# Mutating a nanobody against a Spirochaetales acylphosphatase

The target was acylphosphatase from Spirochaetales.

Target sequence: MDEKNPLKAVHCKIFGIVQGVGFRYSAQAEARRLGLVGWVRNCSDGSVELYAEGSSAQLRQLVVWLHHGPPGAEVERVETKDAKPAGTFQRFSIT

Starting nanobody, numbered sequentially along the chain: QVQLQESGGGLVQPGGSLRLSCAASGFTVGIDVMSWVRQAPGEGREWVSYIFEDGGLTYYARSVKGRFTIARDNVKNTLYLLMDSLKSDDTAVYYCARISFSEYSLNAEQHWGQGTQVTVSS

The predicted pose of the binder on its target:
């Protein structure tokens, strides 16, 4: 275990005008830029759900980005929970 | 309890400059990101810029990059936005916002100021 950069995980749910505005594509691009792995998906209630693994510093940057999203999105609320990292993801995928 | 108060808005001609300030109080120890968000009438919010507590990471929206500069003074607990080369499209209410994380989790809290009006007359 790397105590200087332990693997962390976060689960997020993003509410607002967040579907149909390129949110998942942009979240994938931002996560990849930050070196994060995991997934993002649209939910039937209109929200976007995201799971990411990486360093806490990079995860904080992703969480901050989720509050604004791409141009055209109107993010009303981001719910964020710590999660236990699985350690099995190799990429950041749209599902 | 976190309190954020913006100032420095006003009426300015195109090409002009303004400096916005956001006085912050009620902070507890933690990791935070402070930001400027603007909203023109009838439009959604646009995240203009943000800066992490340590000052090492900044973000600028493409629409303002090269014209606006974010800075923070952690001794005075004040956030600044230096706006140069202002355009009519910059007309909006500008809000100060803070996103904070505890040292023990990635859960985040967000707080907003009341906003300050910037008007760039054509």

All structures and effects on binding described here were predicted by computation, and none was measured in a laboratory.

## 1. Y59L

With Y59L in CDR2, the nanobody's predicted affinity slipped. Binder Y59 had made no stable contact with the target in the starting design, yet with leucine there the complex could no longer be modelled with confidence. The contacts did not explain the loss. The starting design remained the template, the best design so far and the one on which the next mutant was built.

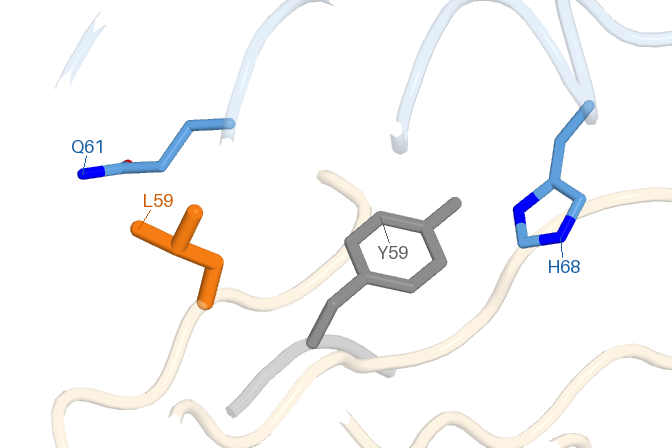
Binder mutation Y59L near target Q61 and H68, with the old side chain in gray, the new one in orange and target residues in blue. Here and below, any dashes link polar atoms that lie close in one sampled model; the description keeps to bonds found in a majority of the models.

## 2. Y59N

The Y59N mutant was predicted to bind about as well as the template, which was kept. Asparagine, like the tyrosine before it, found no lasting partner on the target. The aromatic ring therefore seemed dispensable, and the contrast with leucine hinted that this position preferred a side chain with a polar group.

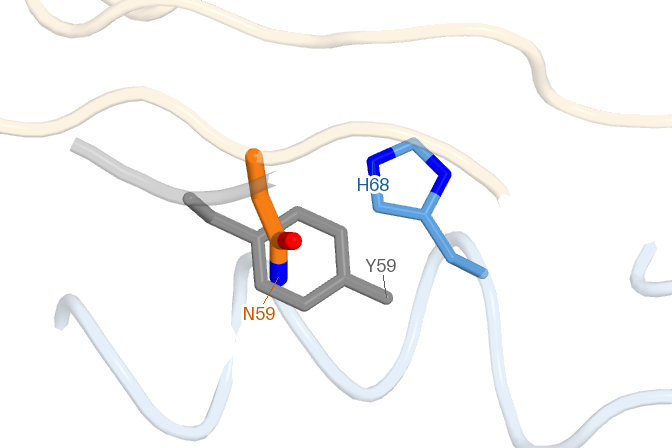
Binder mutation Y59N, shown with target H68.

## 3. S105E

In CDR3, S105E made the nanobody a far worse binder in the prediction. Binder S105 had only grazed target D82, and the glutamate mutant had no reliable placement on the target. A longer, negatively charged side chain beside an aspartate suggested repulsion, although size alone could also have been responsible.

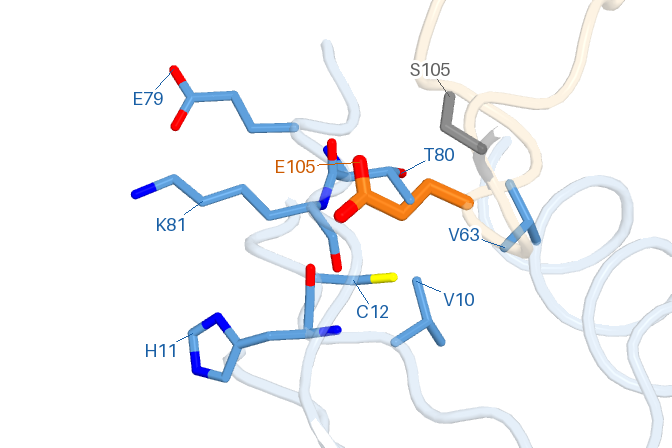
Binder mutation S105E laid onto the template's pose, with target V10, H11, C12, V63, E79, T80 and K81.

## 4. S105L

Introduced into the template, S105L severely impaired predicted binding. Once again, the serine's light touch on target D82 gave way to a complex too uncertain to interpret. Leucine carries no charge, so repulsion could not account for both results at this position. The simpler inference was that the loop needed something small here, perhaps with serine's hydroxyl.

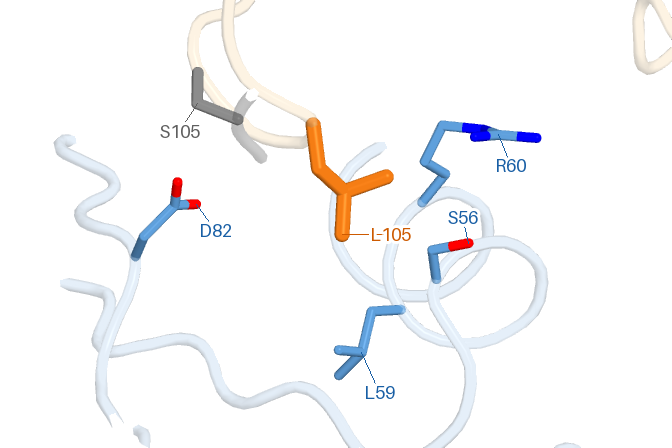
Binder mutation S105L, shown with target S56, L59, R60 and D82.

## 5. Y104W

When Y104W was made one residue earlier in CDR3, computed affinity fell steeply. Binder Y104 had made only glancing contact with target D82, and the tryptophan mutant did not settle into a convincing binding mode. So little contact could hardly explain so large a loss. The bulkier indole may have disturbed the conformation of the loop itself.

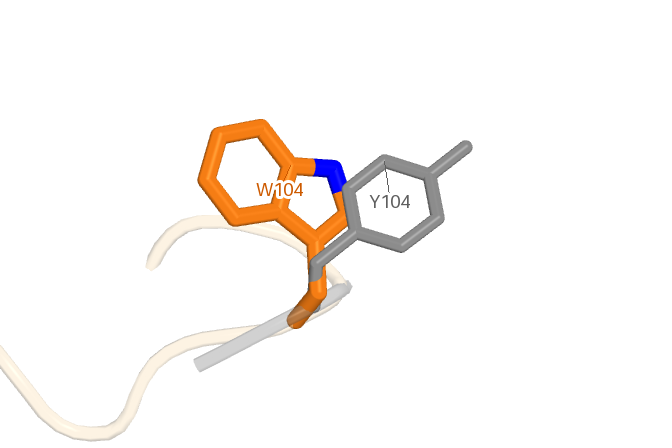
Binder mutation Y104W, with no target residue near enough to be drawn.

## 6. I31Q and L57Q

The double mutant carrying I31Q in CDR1 and L57Q in CDR2 was predicted to bind less well. In the template, binder I31 lay against target R60 and binder L57 against target Q61, both on a helix. Neither glutamine held a contact. Binder R45 also lost its hydrogen bond to the backbone of target V75, and binder I99 came away from target H67.

In exchange, target R60 gained a salt bridge to binder E53 and packing from binder L106, while binder Y59 met target Q61. These evidently did not compensate. Hydrophobic side chains may have been better suited to the aliphatic stems of the target's arginine and glutamine, but the two mutations' effects could not be separated.

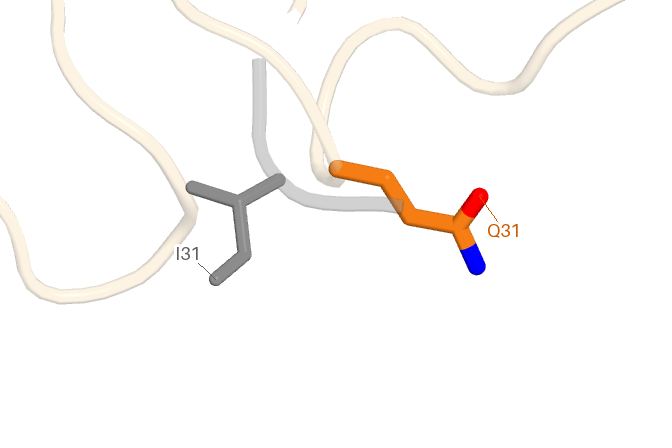
Binder mutation I31Q, with the template laid onto the mutant's pose and no target residue close enough to show.

## 7. I31W

On its own, I31W weakened modelled binding. Tryptophan failed to keep the isoleucine's contact with target R60, so a hydrophobic side chain was not sufficient here, and shape probably mattered too. The salt bridge between binder E53 and target R60 appeared again, along with packing of binder V37 on target H68 and of binder N107 on target T80. As before, new contacts elsewhere did not amount to a better design.

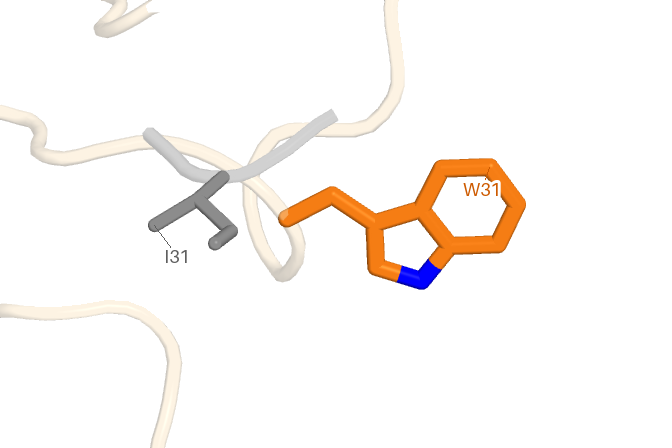
Binder mutation I31W, with the template superposed on the mutant's pose and no target residue within drawing range.

## 8. F101Y

Swapped into the template's CDR3, F101Y sharply reduced predicted binding. The ring of binder F101 had rested on R60, V63 and V64 of the target helix, whereas the tyrosine mutant could not be placed with any certainty. The only chemical difference was a hydroxyl. Against the valines, that group would probably have lacked either room or a hydrogen-bonding partner, and burying an unpaired polar group is costly.

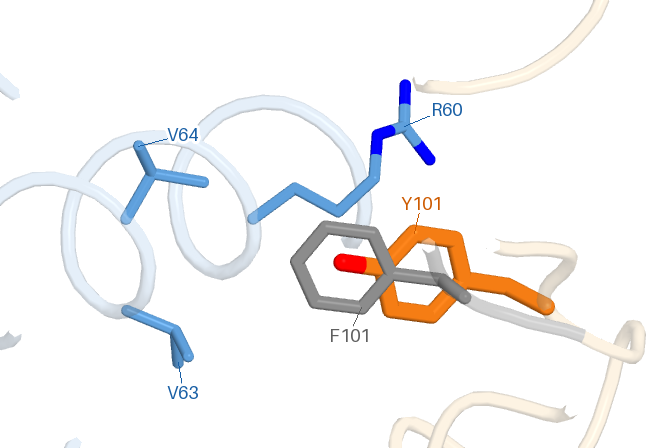
Binder mutation F101Y, shown with target R60, V63 and V64.

## 9. L106E

With L106E in CDR3, expected affinity dropped a long way. Binder L106 had packed between target V10, on a strand, and target S56 and L59, on the helix, while its backbone formed a hydrogen bond with target D82. No dependable complex emerged for the mutant. A carboxylate would presumably have had to shed its water to enter this largely nonpolar site, with little to gain in return.

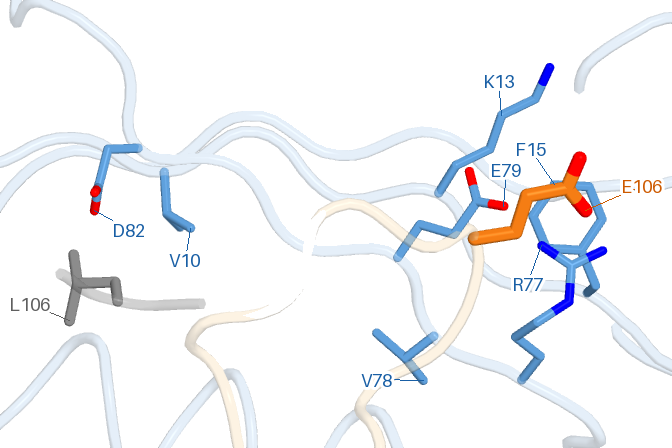
Binder mutation L106E laid onto the template's pose, with target V10, K13, F15, R77, V78, E79 and D82.

## 10. L106Y

The L106Y mutant was also predicted to bind far worse. Where leucine had fitted against target V10, S56 and L59, tyrosine left the nanobody's position unresolved. Tyrosine offers plenty of nonpolar surface, but it is longer, flat and tipped with a hydroxyl. Taken with the glutamate result, this suggested a site suited to a compact aliphatic side chain.

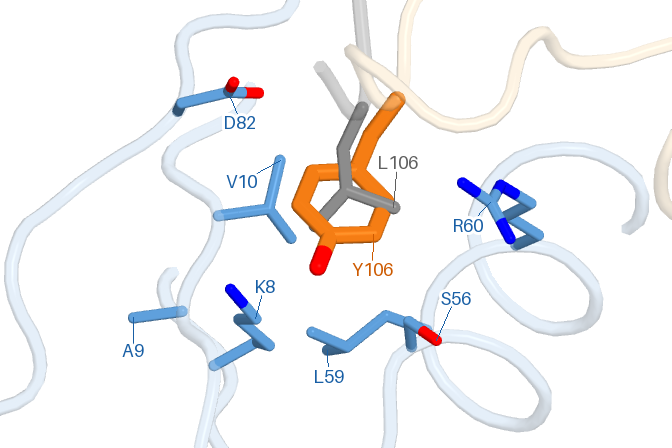
Binder mutation L106Y, shown with target K8, A9, V10, S56, L59, R60 and D82.

## 11. I99L

The CDR3 mutation I99L made the nanobody a poorer binder in the model. Leucine still lay against target V64 and H67, as isoleucine had, and the differences showed up elsewhere. Binder I31 left target R60, and binder L57 left target Q61. Target R60 instead formed a salt bridge with binder E53 and packed with binder L106, and binder N107 reached target T80. Moving the side chain's branch point by one carbon may have been enough to alter how the nanobody sat on the helix.

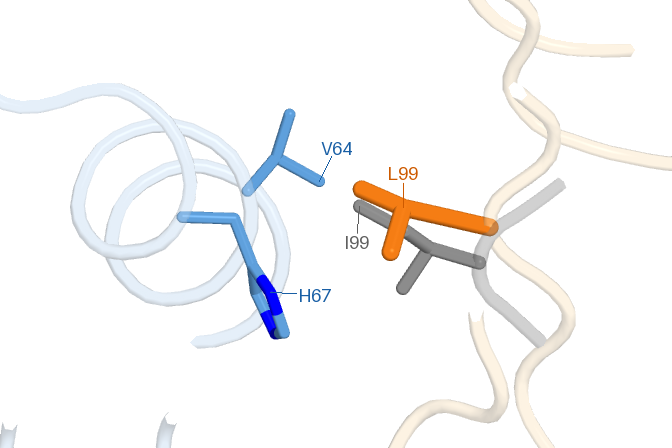
Binder mutation I99L, shown with target V64 and H67.

## 12. I31D and N107I

Placed together in the template, I31D in CDR1 and N107I in CDR3 impaired computed binding. Aspartate at binder position 31 lost the contact with target R60, despite their opposite charges. At binder position 107, a hydrogen bond to the backbone of target D82 was replaced by packing against target T80. Binder Q110 also came to rest on target H67, while binder L57 parted from target Q61. This mutant alone could not show which mutation was responsible.

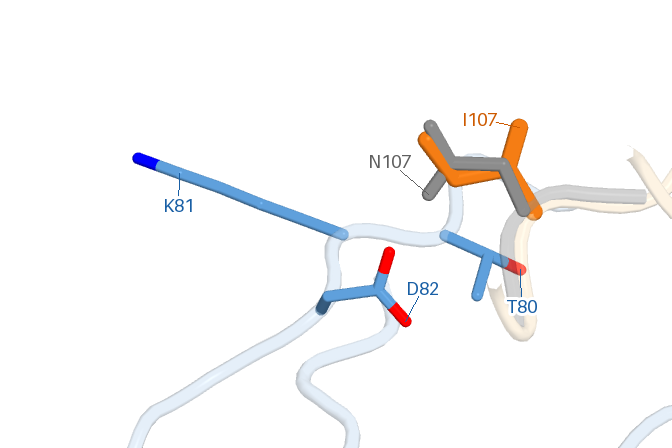
Binder mutation N107I in the double mutant, shown with target T80, K81 and D82.

## 13. N107I

Where N107I was made alone, predicted affinity climbed, and this mutant became the template. Isoleucine gave up the asparagine's hydrogen bond to the backbone of target D82 and only brushed T80, K81 and D82 on the target strand. The hydrogen bond from binder R45 to the backbone of target V75 disappeared too.

The contacts thus offered no clear reason for the gain, though a β-branched residue might have steadied the loop. The result did clarify the preceding double mutant, whose loss could now be traced to I31D.

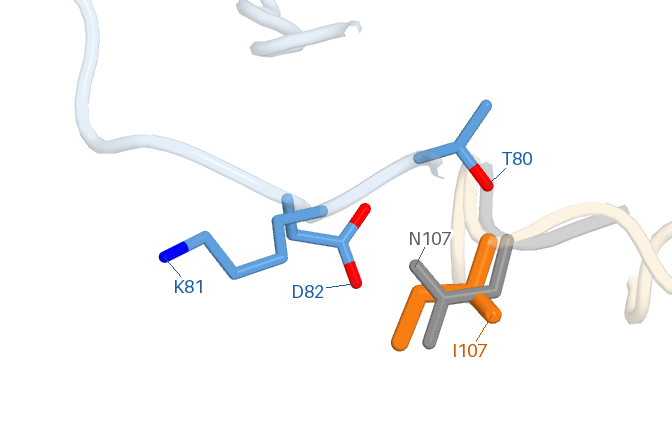
Binder mutation N107I alone, shown with target T80, K81 and D82.

## 14. Y50I

The Y50I mutant, built on the N107I template, was predicted to bind far less well. In that template, binder Y50 of CDR2 lay across target V64 and H68 and was hydrogen-bonded to the histidine as well. With isoleucine there was no trustworthy model of the complex. The shorter side chain could not supply the hydrogen bond and probably could not span the same stretch of helix, but the importance of ring and hydroxyl could not be judged separately.

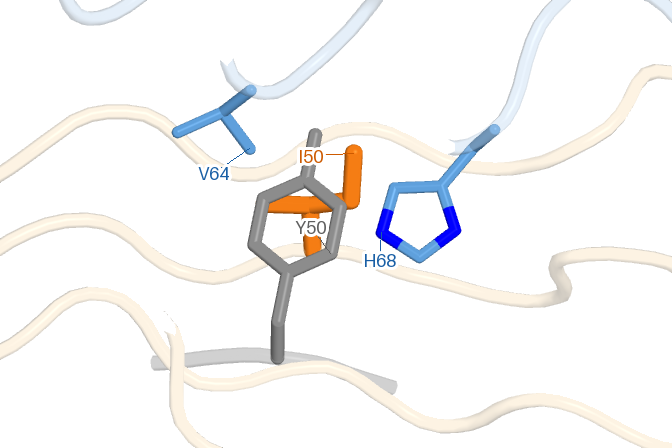
Binder mutation Y50I, shown with target V64 and H68.

## 15. F52M and Y104D

Together, F52M in CDR2 and Y104D in CDR3 made the nanobody a better binder in the prediction, and both joined N107I in the template. Binder F52 had leaned on target Q61 and V64, whereas methionine made no persistent contact. At binder position 104, neither the template's tyrosine nor the new aspartate engaged the target consistently.

The contacts did not account for the improvement, and neither mutation was tested alone. Position 104 could evidently accept a small, charged residue in this background, although tryptophan had fared badly in the starting design.

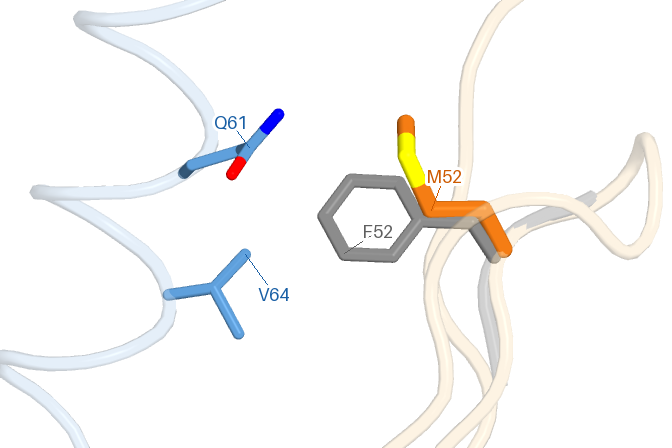
Binder mutation F52M, shown with target Q61 and V64.

## 16. Q110L

Added to the template, Q110L in CDR3 strengthened predicted binding and was carried forward. Glutamine and leucine both just skimmed target H67, so no new contact explained the gain. A nonpolar side chain may have sat more comfortably beside the histidine ring, or it may have supported the base of the binder's own loop.

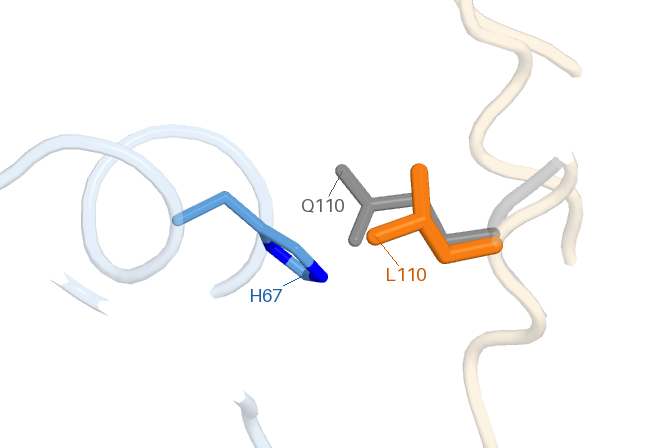
Binder mutation Q110L, shown with target H67.

## 17. G56T

With G56T in CDR2, modelled affinity was essentially preserved, and the template stayed as it was. Neither glycine nor threonine made a sustained contact with the target. Loop glycines often adopt backbone angles that are unfavorable for β-branched residues, but this one appeared to have no such essential role.

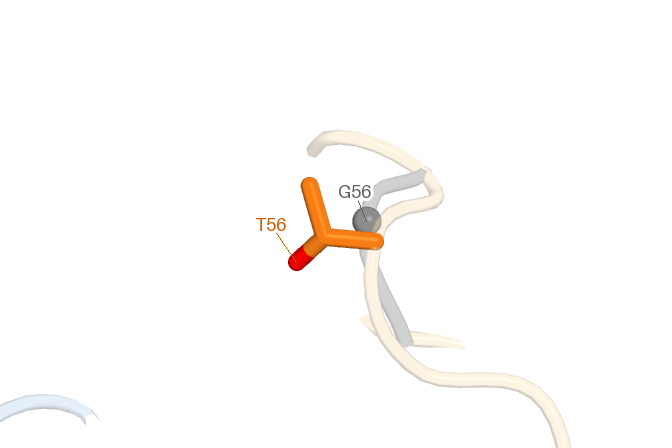
Binder mutation G56T, with no target residue close enough to appear.

## 18. G55S and I107R

The mutant combining G55S in CDR2 with I107R in CDR3 was predicted to bind worse than the template. Binder position 55 had no regular target partner before or after. Arginine at binder position 107 lightly touched target T80 and D82, no longer reached target K81, and formed no salt bridge with the aspartate.

Elsewhere, binder M52 packed against target V64, binder E53 formed its salt bridge with target R60, and the backbone of binder L106 gained a hydrogen bond to target T80. Binder I31 and L57 lost their respective contacts with target R60 and Q61. Removing the previously helpful isoleucine was a plausible cause of the decline, but G55S could not be excluded, and neither mutation was kept.

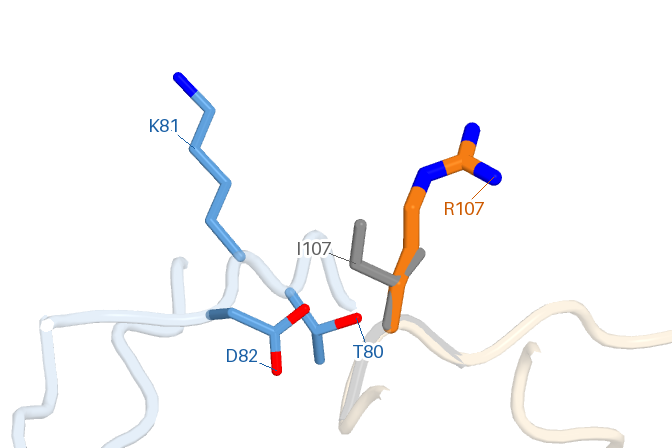
Binder mutation I107R, shown with target T80, K81 and D82.

## The final design

The best design carried F52M, Y104D, N107I and Q110L. It was predicted to bind far better than the starting nanobody, and its interface was modelled with confidence.

Final sequence: QVQLQESGGGLVQPGGSLRLSCAASGFTVGIDVMSWVRQAPGEGREWVSYIMEDGGLTYYARSVKGRFTIARDNVKNTLYLLMDSLKSDDTAVYYCARISFSEDSLIAELHWGQGTQVTVSS

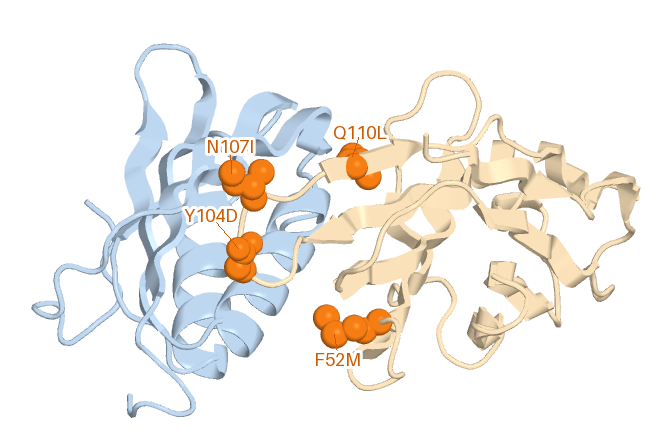
The whole final complex, with the target in pale blue, the binder in pale orange and the side chains that differ from the start as orange spheres.

## What this target wanted from a binder

The predictions favored closely fitted, mostly hydrophobic side chains along the target helix from R60 to H68. Binder F101 covered target R60, V63 and V64, and did far better without a hydroxyl. Binder I99 met target V64 and H67, and was preferred even to leucine. Binder Y50 supplied an aromatic ring for target V64 and a hydrogen bond for target H68. Against target R60, binder I31 outperformed polar, charged and bulky replacements, although glutamine was tried only alongside L57Q.

Binder V33 and L57 added aliphatic packing on target V64 and Q61, respectively, and binder Y59 lay against target H68 in the final model. From the binder's framework, W47 packed on target H67 and H68 and bonded to the backbone of H67, while R45 again bonded to the backbone of target V75. Binder positions 33, 45 and 47 were never varied, so their preferences remained untested.

At the neighboring strands, the predictions favored leucine at binder position 106, tucked against target V10 and the helix residue L59, with its backbone bonded to target D82. They also favored a small serine at binder position 105, which ended up hydrogen-bonded to the same aspartate, while the backbone of binder A108 bonded to target T80.

The changes to avoid, by these predictions, were charge or aromatic bulk at binder position 106, larger residues at 105, tryptophan at 104, a hydroxyl at 101 and loss of the tyrosine at 50. A salt bridge from binder E53 to target R60 was no sign of progress, since it appeared only in poorer mutants that had lost the packing at binder position 31. What the predictions favored was leaving the central packing residues intact and changing the margins, with aliphatic side chains at binder positions 107 and 110 and the pairing of M52 with D104.